# Reading a nanobody interface one mutant at a time

Target, a putative transcriptional regulator from Pseudomonadota: MTTLADVADLLRSVRREAGLSQEALAQRAGVSRTTVARMETLAKGDMSVSVLLRLLETAGYDLKPVKQGYVRTVEDILAEQRRGDGP

Starting nanobody: QVQLVESGGGLVQPGGSLRLSCAASGRLADLLLLFVLAWFRQAPGQGLEAVATIDPFGRPTLYADSVKGRFTISRDNSKNTLYLQMNSLRAEDTAVYYCAAIHIYRPGVMYWGQGTLVTVSS

Predicted starting complex, target first:
């Protein structure tokens, strides 16, 4: 089960993947740098969904519900491996 | 750029145990929550077999039927490390074991280790 702490860690990861500092992400999303920092550490024990959506979208990600237990399938993983991406 | 490095392979008798580790480094280590981590193996003369996979939050998502109940996949995100605990080893478990990181959101983005040899023999 995904927790708020997991979401905070994911937010940091997608920001870093996008090559954005906390300040740069904040400026583009229209929030304060402190808001980004607090959400990435879950400092208040909660987070605003509206702010999360803005931050994720700014970093190039979307927020969608998925059925519990969904992952990229084993078939998808094996297909990627067969394209010569393996060792 | 980025690397995955396996360790813990070796020679072990049937019924024995081994624990494999795979350490991520560089940019991949910083981004591991965006990846499913996996162990694959390749026995001599055979193709790659998916052994076990684990989601970013530590929930195993696949075990091959041949290893269920004997192998346990885990990950420690604070150490950027993937593990495979292998118990009750059999001769058919002999293979080169590879760790892999597979990007959940960007198809085709994946990284492989160089492999570690596990030999189960009397």
């Amino acid at each position: 089960m995904t927790t708020l702490a997991d979401v905070a860690d994911l937010l940091r990861s997608v920001r870093r993947e996008a090559g954005l500092s906390q300040e740069a992400l904040a400026q583009r999303a229209g929030v304060s740098r402190t808001t980004v920092a607090r959400m990435e550490t879950l400092a208040k024990g909660d987070m605003s969904v509206s702010v999360l959506l803005r931050l994720l979208e700014t970093a190039g990600y979307d927020l969608k519900p998925v059925k519990q237990g969904y992952v990229r399938t084993v078939e998808d993983i094996l297909a990627e491996q067969r394209r010569g991406d393996g060792p | 750029q980025v690397q995955l490095v396996e360790s813990g392979g070796g020679l072990v008798q049937p019924g024995g145990s081994l624990r494999l580790s795979c350490a991520a480094s560089g940019r991949l280590a910083d981004l591991l929550l965006l990846f499913v981590l996996a162990w694959f193996r390749q026995a001599p003369g055979q193709g790659l077999e998916a052994v076990a996979t684990i989601d970013p939050f530590g929930r195993p998502t696949l075990y091959a039927d041949s290893v269920k109940g004997r192998f346990t996949i885990s990950r420690d995100n604070s150490k950027n490390t993937l593990y495979l605990q292998m118990n009750s080893l059999r001769a058919e478990d002999t293979a080169v074991y590879y760790c892999a990181a597979i990007h959940i959101y960007r198809p085709g983005v994946m990284y492989w280790g160089q492999g570690t040899l596990v030999t189960v023999s009397s």

The site draws on two parts of the target. One is the N-terminus and the helix carrying D6, D9, L10, S13, V14, R16 and E17. The other includes Y61 and the stretch from V71 to P87, where hydrophobic V74, I77 and L78 lead into acidic E80 and D85.

Numbering is sequential along each chain, with no antibody scheme. All structures and binding outcomes here are computational estimates, and none has been measured.

## 1. R27E

Binder R27, in CDR1, hydrogen-bonds to the backbone of target E17. Once R27E is introduced, the nanobody is predicted to bind neither more tightly nor more weakly, so the start remains the running best. The mutant's structure is too uncertain to read contacts from. Glutamate cannot donate that hydrogen bond, which suggests the bond is dispensable.

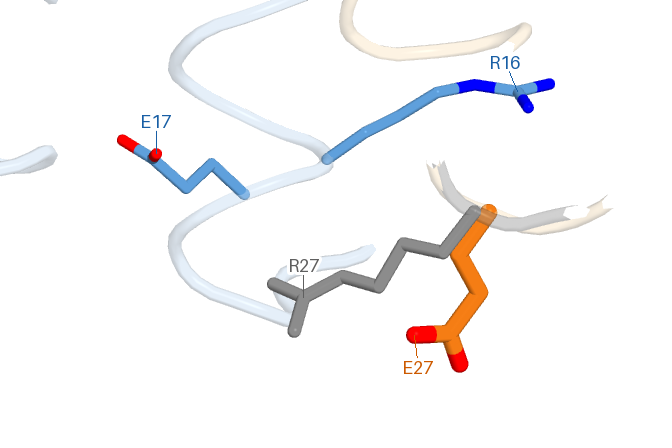
R27E beside target R16 and E17, with the old side chain gray, the new one orange and target residues blue. Each close-up shows one of several predicted models, with close polar atoms joined by dashes; a bond that most other predictions lack is treated as absent in the text.

## 2. F57I and M110T

Binder F57 (CDR2) rests on target D6 and L10, while binder M110 (CDR3) lies against target E80 and D85. Predicted binding verdict for the pair: worsened, and both are dropped. No reliable binding geometry emerges. Both replacements are smaller and could lose packing, but their effects cannot be separated here.

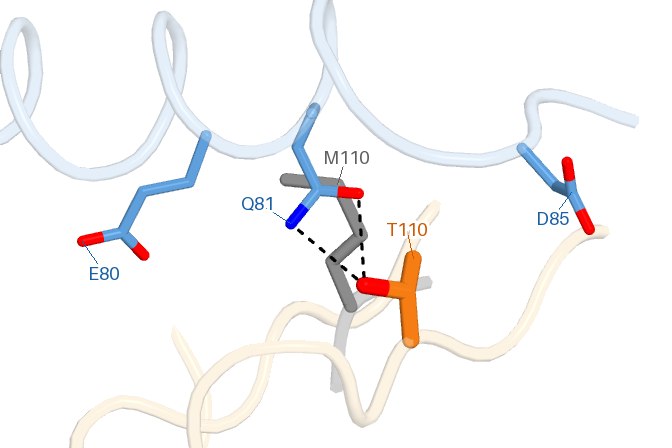
M110T with target E80, Q81 and D85.

## 3. L62I

Binder L62, in CDR2, contacts target V74. L62I leaves predicted binding about unchanged and is not kept. Isoleucine still reaches V74, so either hydrophobic shape seems to serve. Elsewhere, binder I104 gains a backbone hydrogen bond to target R72, and binder F57 loses touch with target L10.

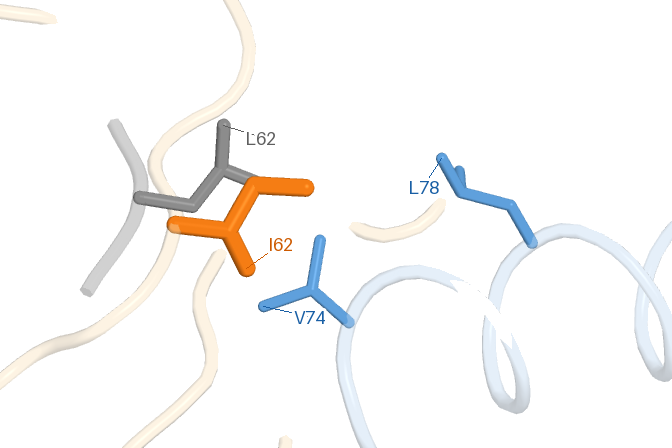
L62I with target V74 and L78.

## 4. M110D

This mutant changes only binder M110, the methionine against target E80 and D85. My guess, going by the prediction, is that M110D weakens binding, so methionine stays. The new contacts are unresolved, but a short polar side chain probably gives up packing, and a negative charge beside two acids may add repulsion.

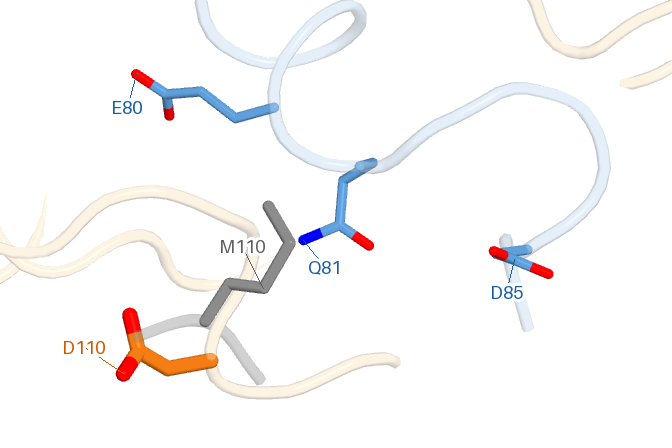
M110D with target E80, Q81 and D85.

## 5. L34T

Binder L34, in CDR1, sits against S13 and E17, one turn apart on the target helix. As for L34T, the mutant is predicted to bind more loosely and is set aside. Its placement is uncertain. Threonine is shorter, more polar and branched near the backbone, so it may cover this helix face poorly.

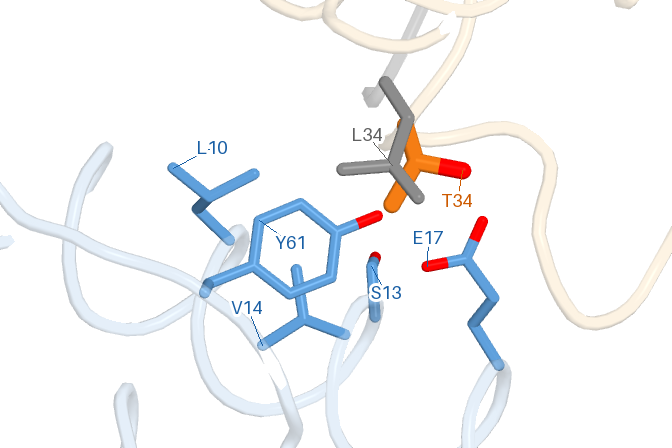
L34T with target L10, S13, V14, E17 and Y61.

## 6. F35Y and M110S

Binder F35 (CDR1) has no consistent target contact, whereas binder M110 touches target E80 and D85. Once F35Y and M110S are introduced, the nanobody becomes a weaker binder in the model, and neither is kept. There is no dependable structure to inspect. Every mutant with a short polar residue at 110 has now lost ground, which points to lost methionine packing, although F35Y could contribute.

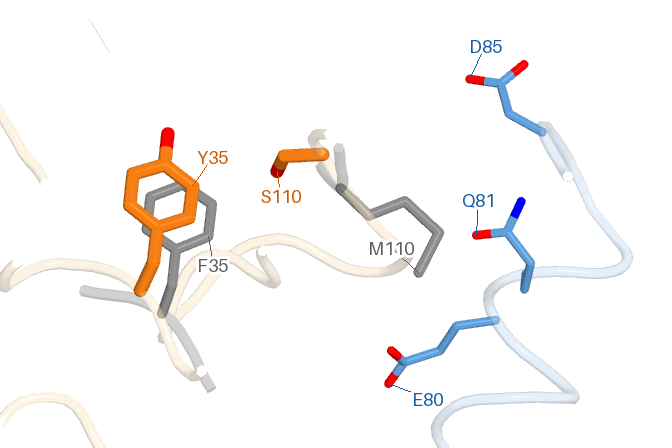
M110S and F35Y with target E80, Q81 and D85.

## 7. R59Y

Binder R59, in CDR2, leans on target M1. Computed binding verdict for R59Y: worsened, so arginine stays. The model cannot say where the tyrosine settles. A flexible, positive side chain may suit this end of the target, with acidic D6 nearby, better than a rigid neutral ring.

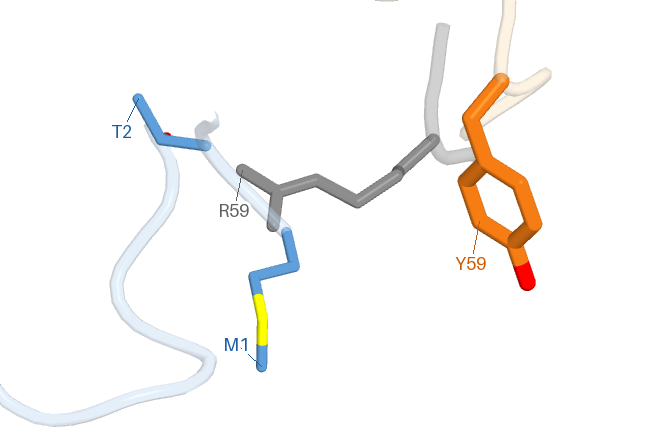
R59Y with target M1 and T2.

## 8. D30Y

Binder D30, in CDR1, lies against target R16 and forms a salt bridge with it. D30Y leaves expected binding essentially unchanged and is not carried forward. Its contacts cannot be assigned with confidence. Tyrosine cannot form a salt bridge, so that pairing may be worth little, as is common where water competes for charges.

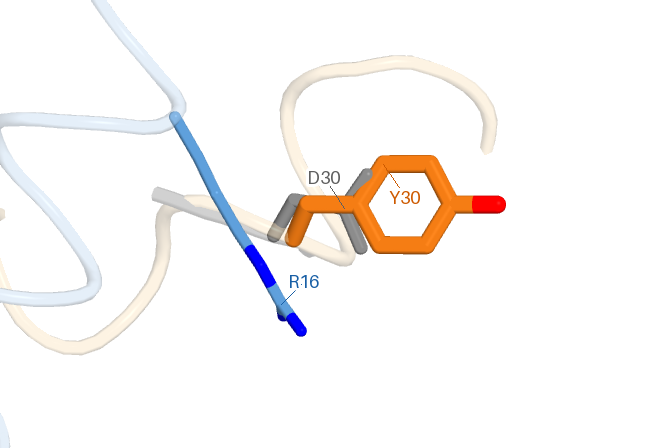
D30Y with target R16.

## 9. I104A

Binder I104, in CDR3, only grazes target R72. My reading of the prediction is that I104A strengthens binding, and this mutant becomes the running best. Alanine has equally little contact with R72, but neighboring binder Y105 now packs against target L10. Removing bulk may let the loop seat that tyrosine better.

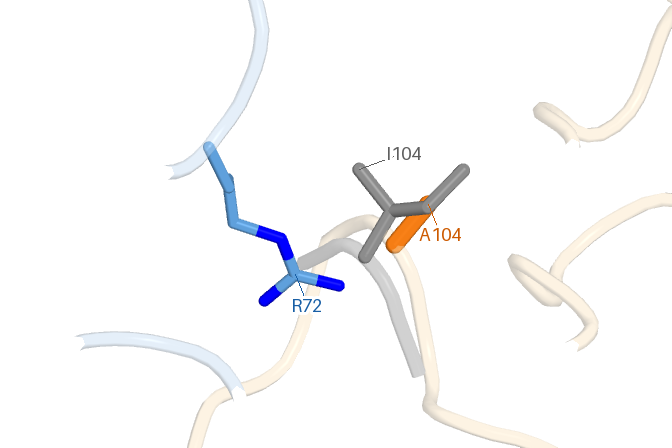
I104A with target R72.

## 10. L31V

With I104A in place, binder L31 (CDR1) contacts target R16 and E17. Regarding L31V, the mutant is predicted to bind much like the running best, so leucine stays. Valine keeps both contacts, which may explain the tolerance. In the binder framework, W112 picks up target D85 while F40 loses target L78.

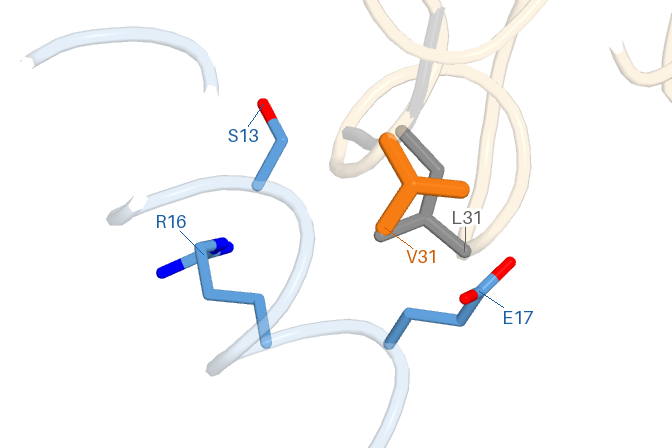
L31V with target S13, R16 and E17.

## 11. D30E

This mutation lengthens binder D30, the salt-bridge partner of target R16, while keeping its charge. Once D30E is introduced, modelled binding is neither tighter nor weaker, and the running best stands. Glutamate makes no lasting target contact. Together with D30Y, this suggests that the salt bridge is optional.

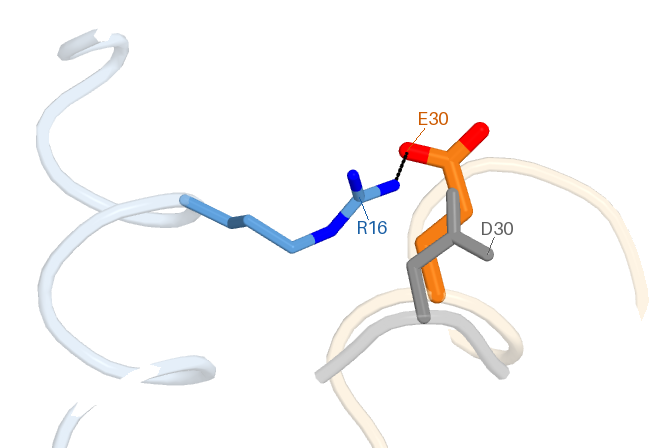
D30E with target R16.

## 12. L34Y

Here binder L34, against target S13 and E17, becomes aromatic. Predicted binding verdict for L34Y: greatly worsened, and leucine is retained. The mutant has no trustworthy bound arrangement, but crowding against the helix is plausible. Since both smaller threonine and larger tyrosine fare worse, the position appears to need leucine's size and nonpolar character.

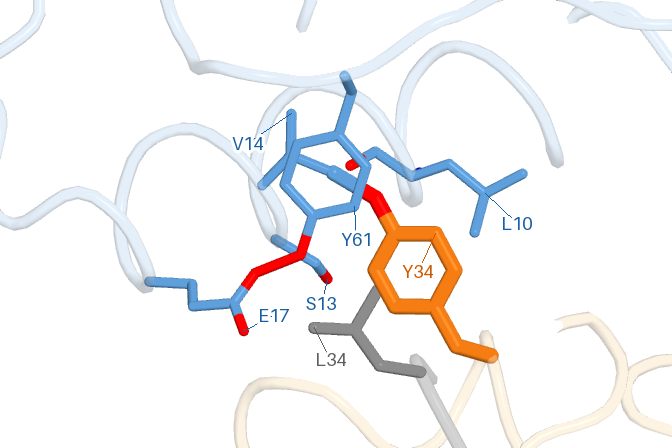
L34Y with target L10, S13, V14, E17 and Y61.

## 13. P60Y

Binder P60, in CDR2, makes no persistent contact with the target. P60Y greatly strengthens predicted binding and joins I104A in the running best.

The tyrosine hydrogen-bonds to the backbone of target M1. Next door, binder R59 gains a salt bridge with target D6, while binder L62 leaves target V74. Replacing proline frees the backbone and adds a large side chain, so the benefit may come from repositioning the loop as well as from direct contact.

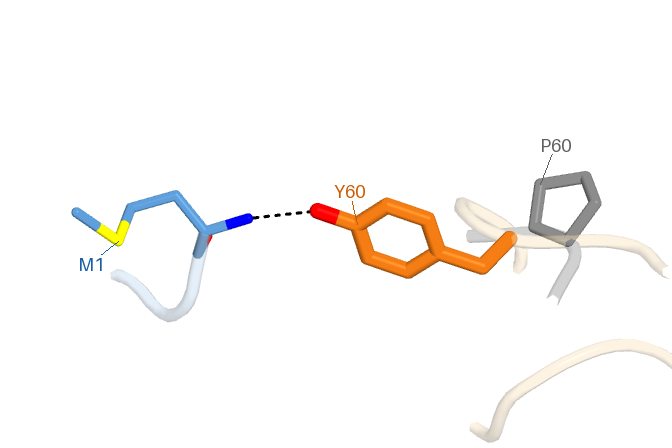
P60Y with target M1.

## 14. L62P and R106K

Binder L62 now rests on target V71 and T73, and binder R106 (CDR3) forms a salt bridge with target E17. As for this pair, the mutant is expected to bind about like the running best, and neither mutation is kept.

Lysine preserves the salt bridge, while proline only brushes target V71, R72 and V74. Binder Y60 also loses its hydrogen bond to target M1. Unless the mutations offset each other, neither that bond nor the packing at 62 seems essential.

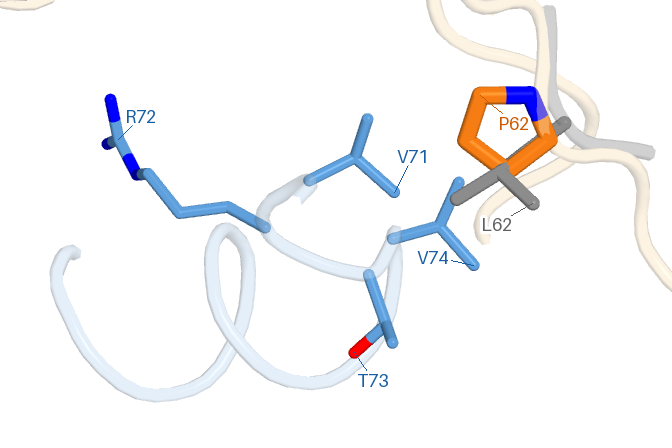
L62P with target V71, R72, T73 and V74.

## 15. L31Y and V36L

Both mutations are in CDR1, where binder L31 contacts target R16 and E17 and binder V36 hardly reaches target R72. My guess from the modelling is that the pair strengthens binding, and both enter the running best.

Y31 lies against target S13 and E17, while L36 remains at the fringe of R72. Target R16 gains a hydrogen bond from binder R27 to its backbone, plus packing from binder D30. The bond from binder Y60 to target M1 is lost. A broad ring along the helix is an appealing explanation, but V36L could reshape the loop, so the credit belongs to the pair.

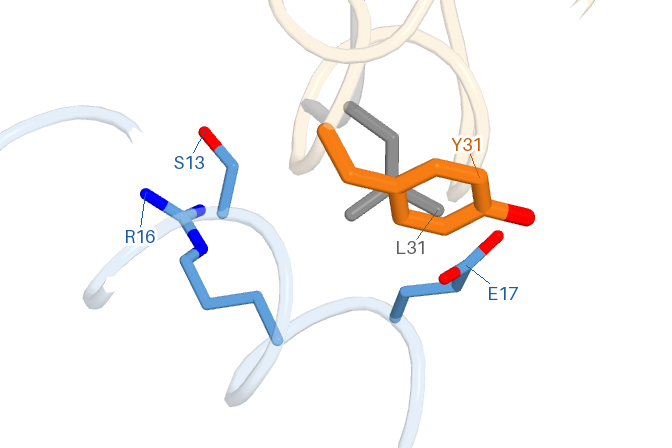
L31Y with target S13, R16 and E17.

## 16. P107Y

Binder P107, in CDR3, makes only glancing contact with target R83. Once P107Y is introduced, predicted binding is neither tighter nor weaker, so proline stays. The tyrosine does pack against target E80, and the contacts do not explain why this brings no benefit.

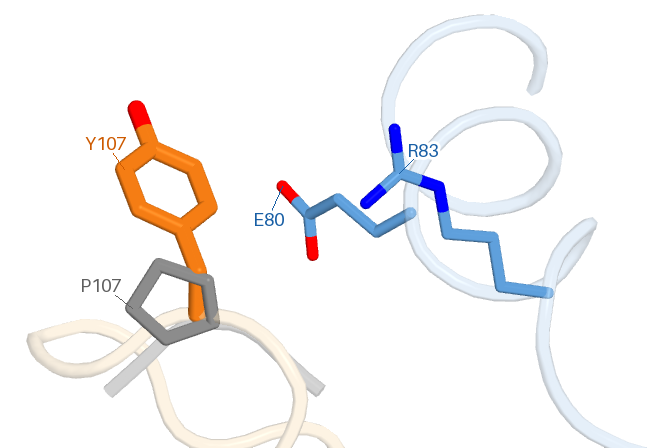
P107Y with target E80 and R83.

## What this target wants from a binder

The best design of the series carries L31Y, V36L, P60Y and I104A. It is predicted to bind far better than the start, and its interface is modelled with confidence.

Final nanobody: QVQLVESGGGLVQPGGSLRLSCAASGRLADYLLLFLLAWFRQAPGQGLEAVATIDPFGRYTLYADSVKGRFTISRDNSKNTLYLQMNSLRAEDTAVYYCAAIHAYRPGVMYWGQGTLVTVSS

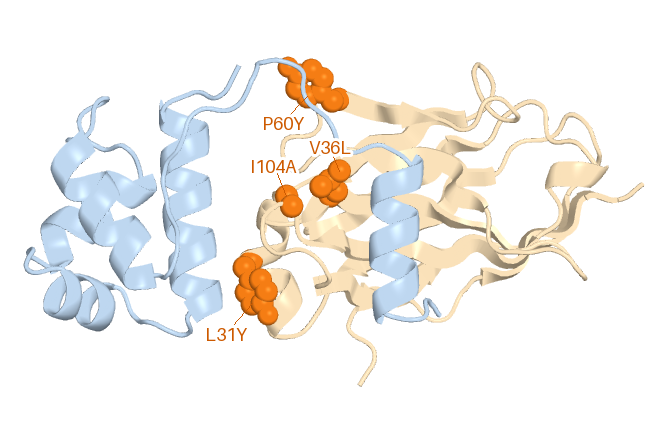
The whole final complex, with the target pale blue, the binder pale orange and side chains that differ from the start as orange spheres.

Along the target's N-terminal helix, the predictions favor a medium-sized hydrophobic residue at binder position 34, where leucine meets target S13, V14 and E17. They also favor binder Y31 together with L36. Target E17 is further held by binder H103 and R106, and lysine appears able to stand in at 106. The charges at binder 27 and 30 look negotiable.

In CDR2, they favor arginine at 59, pairing with target D6, and tyrosine at 60, which ends up against target V71. In CDR3, they favor a small residue at 104, beside a Y105 that covers target L10 and Y61. Methionine is preferred at 110, where it finally rests on target Q81. Binder F40, I102 and W112 add packing between target I77 and P87, though no mutant tests them.

The predictions argue against threonine or especially tyrosine at binder 34, tyrosine at 59, and short polar residues at 110, with the clearest evidence there against aspartate.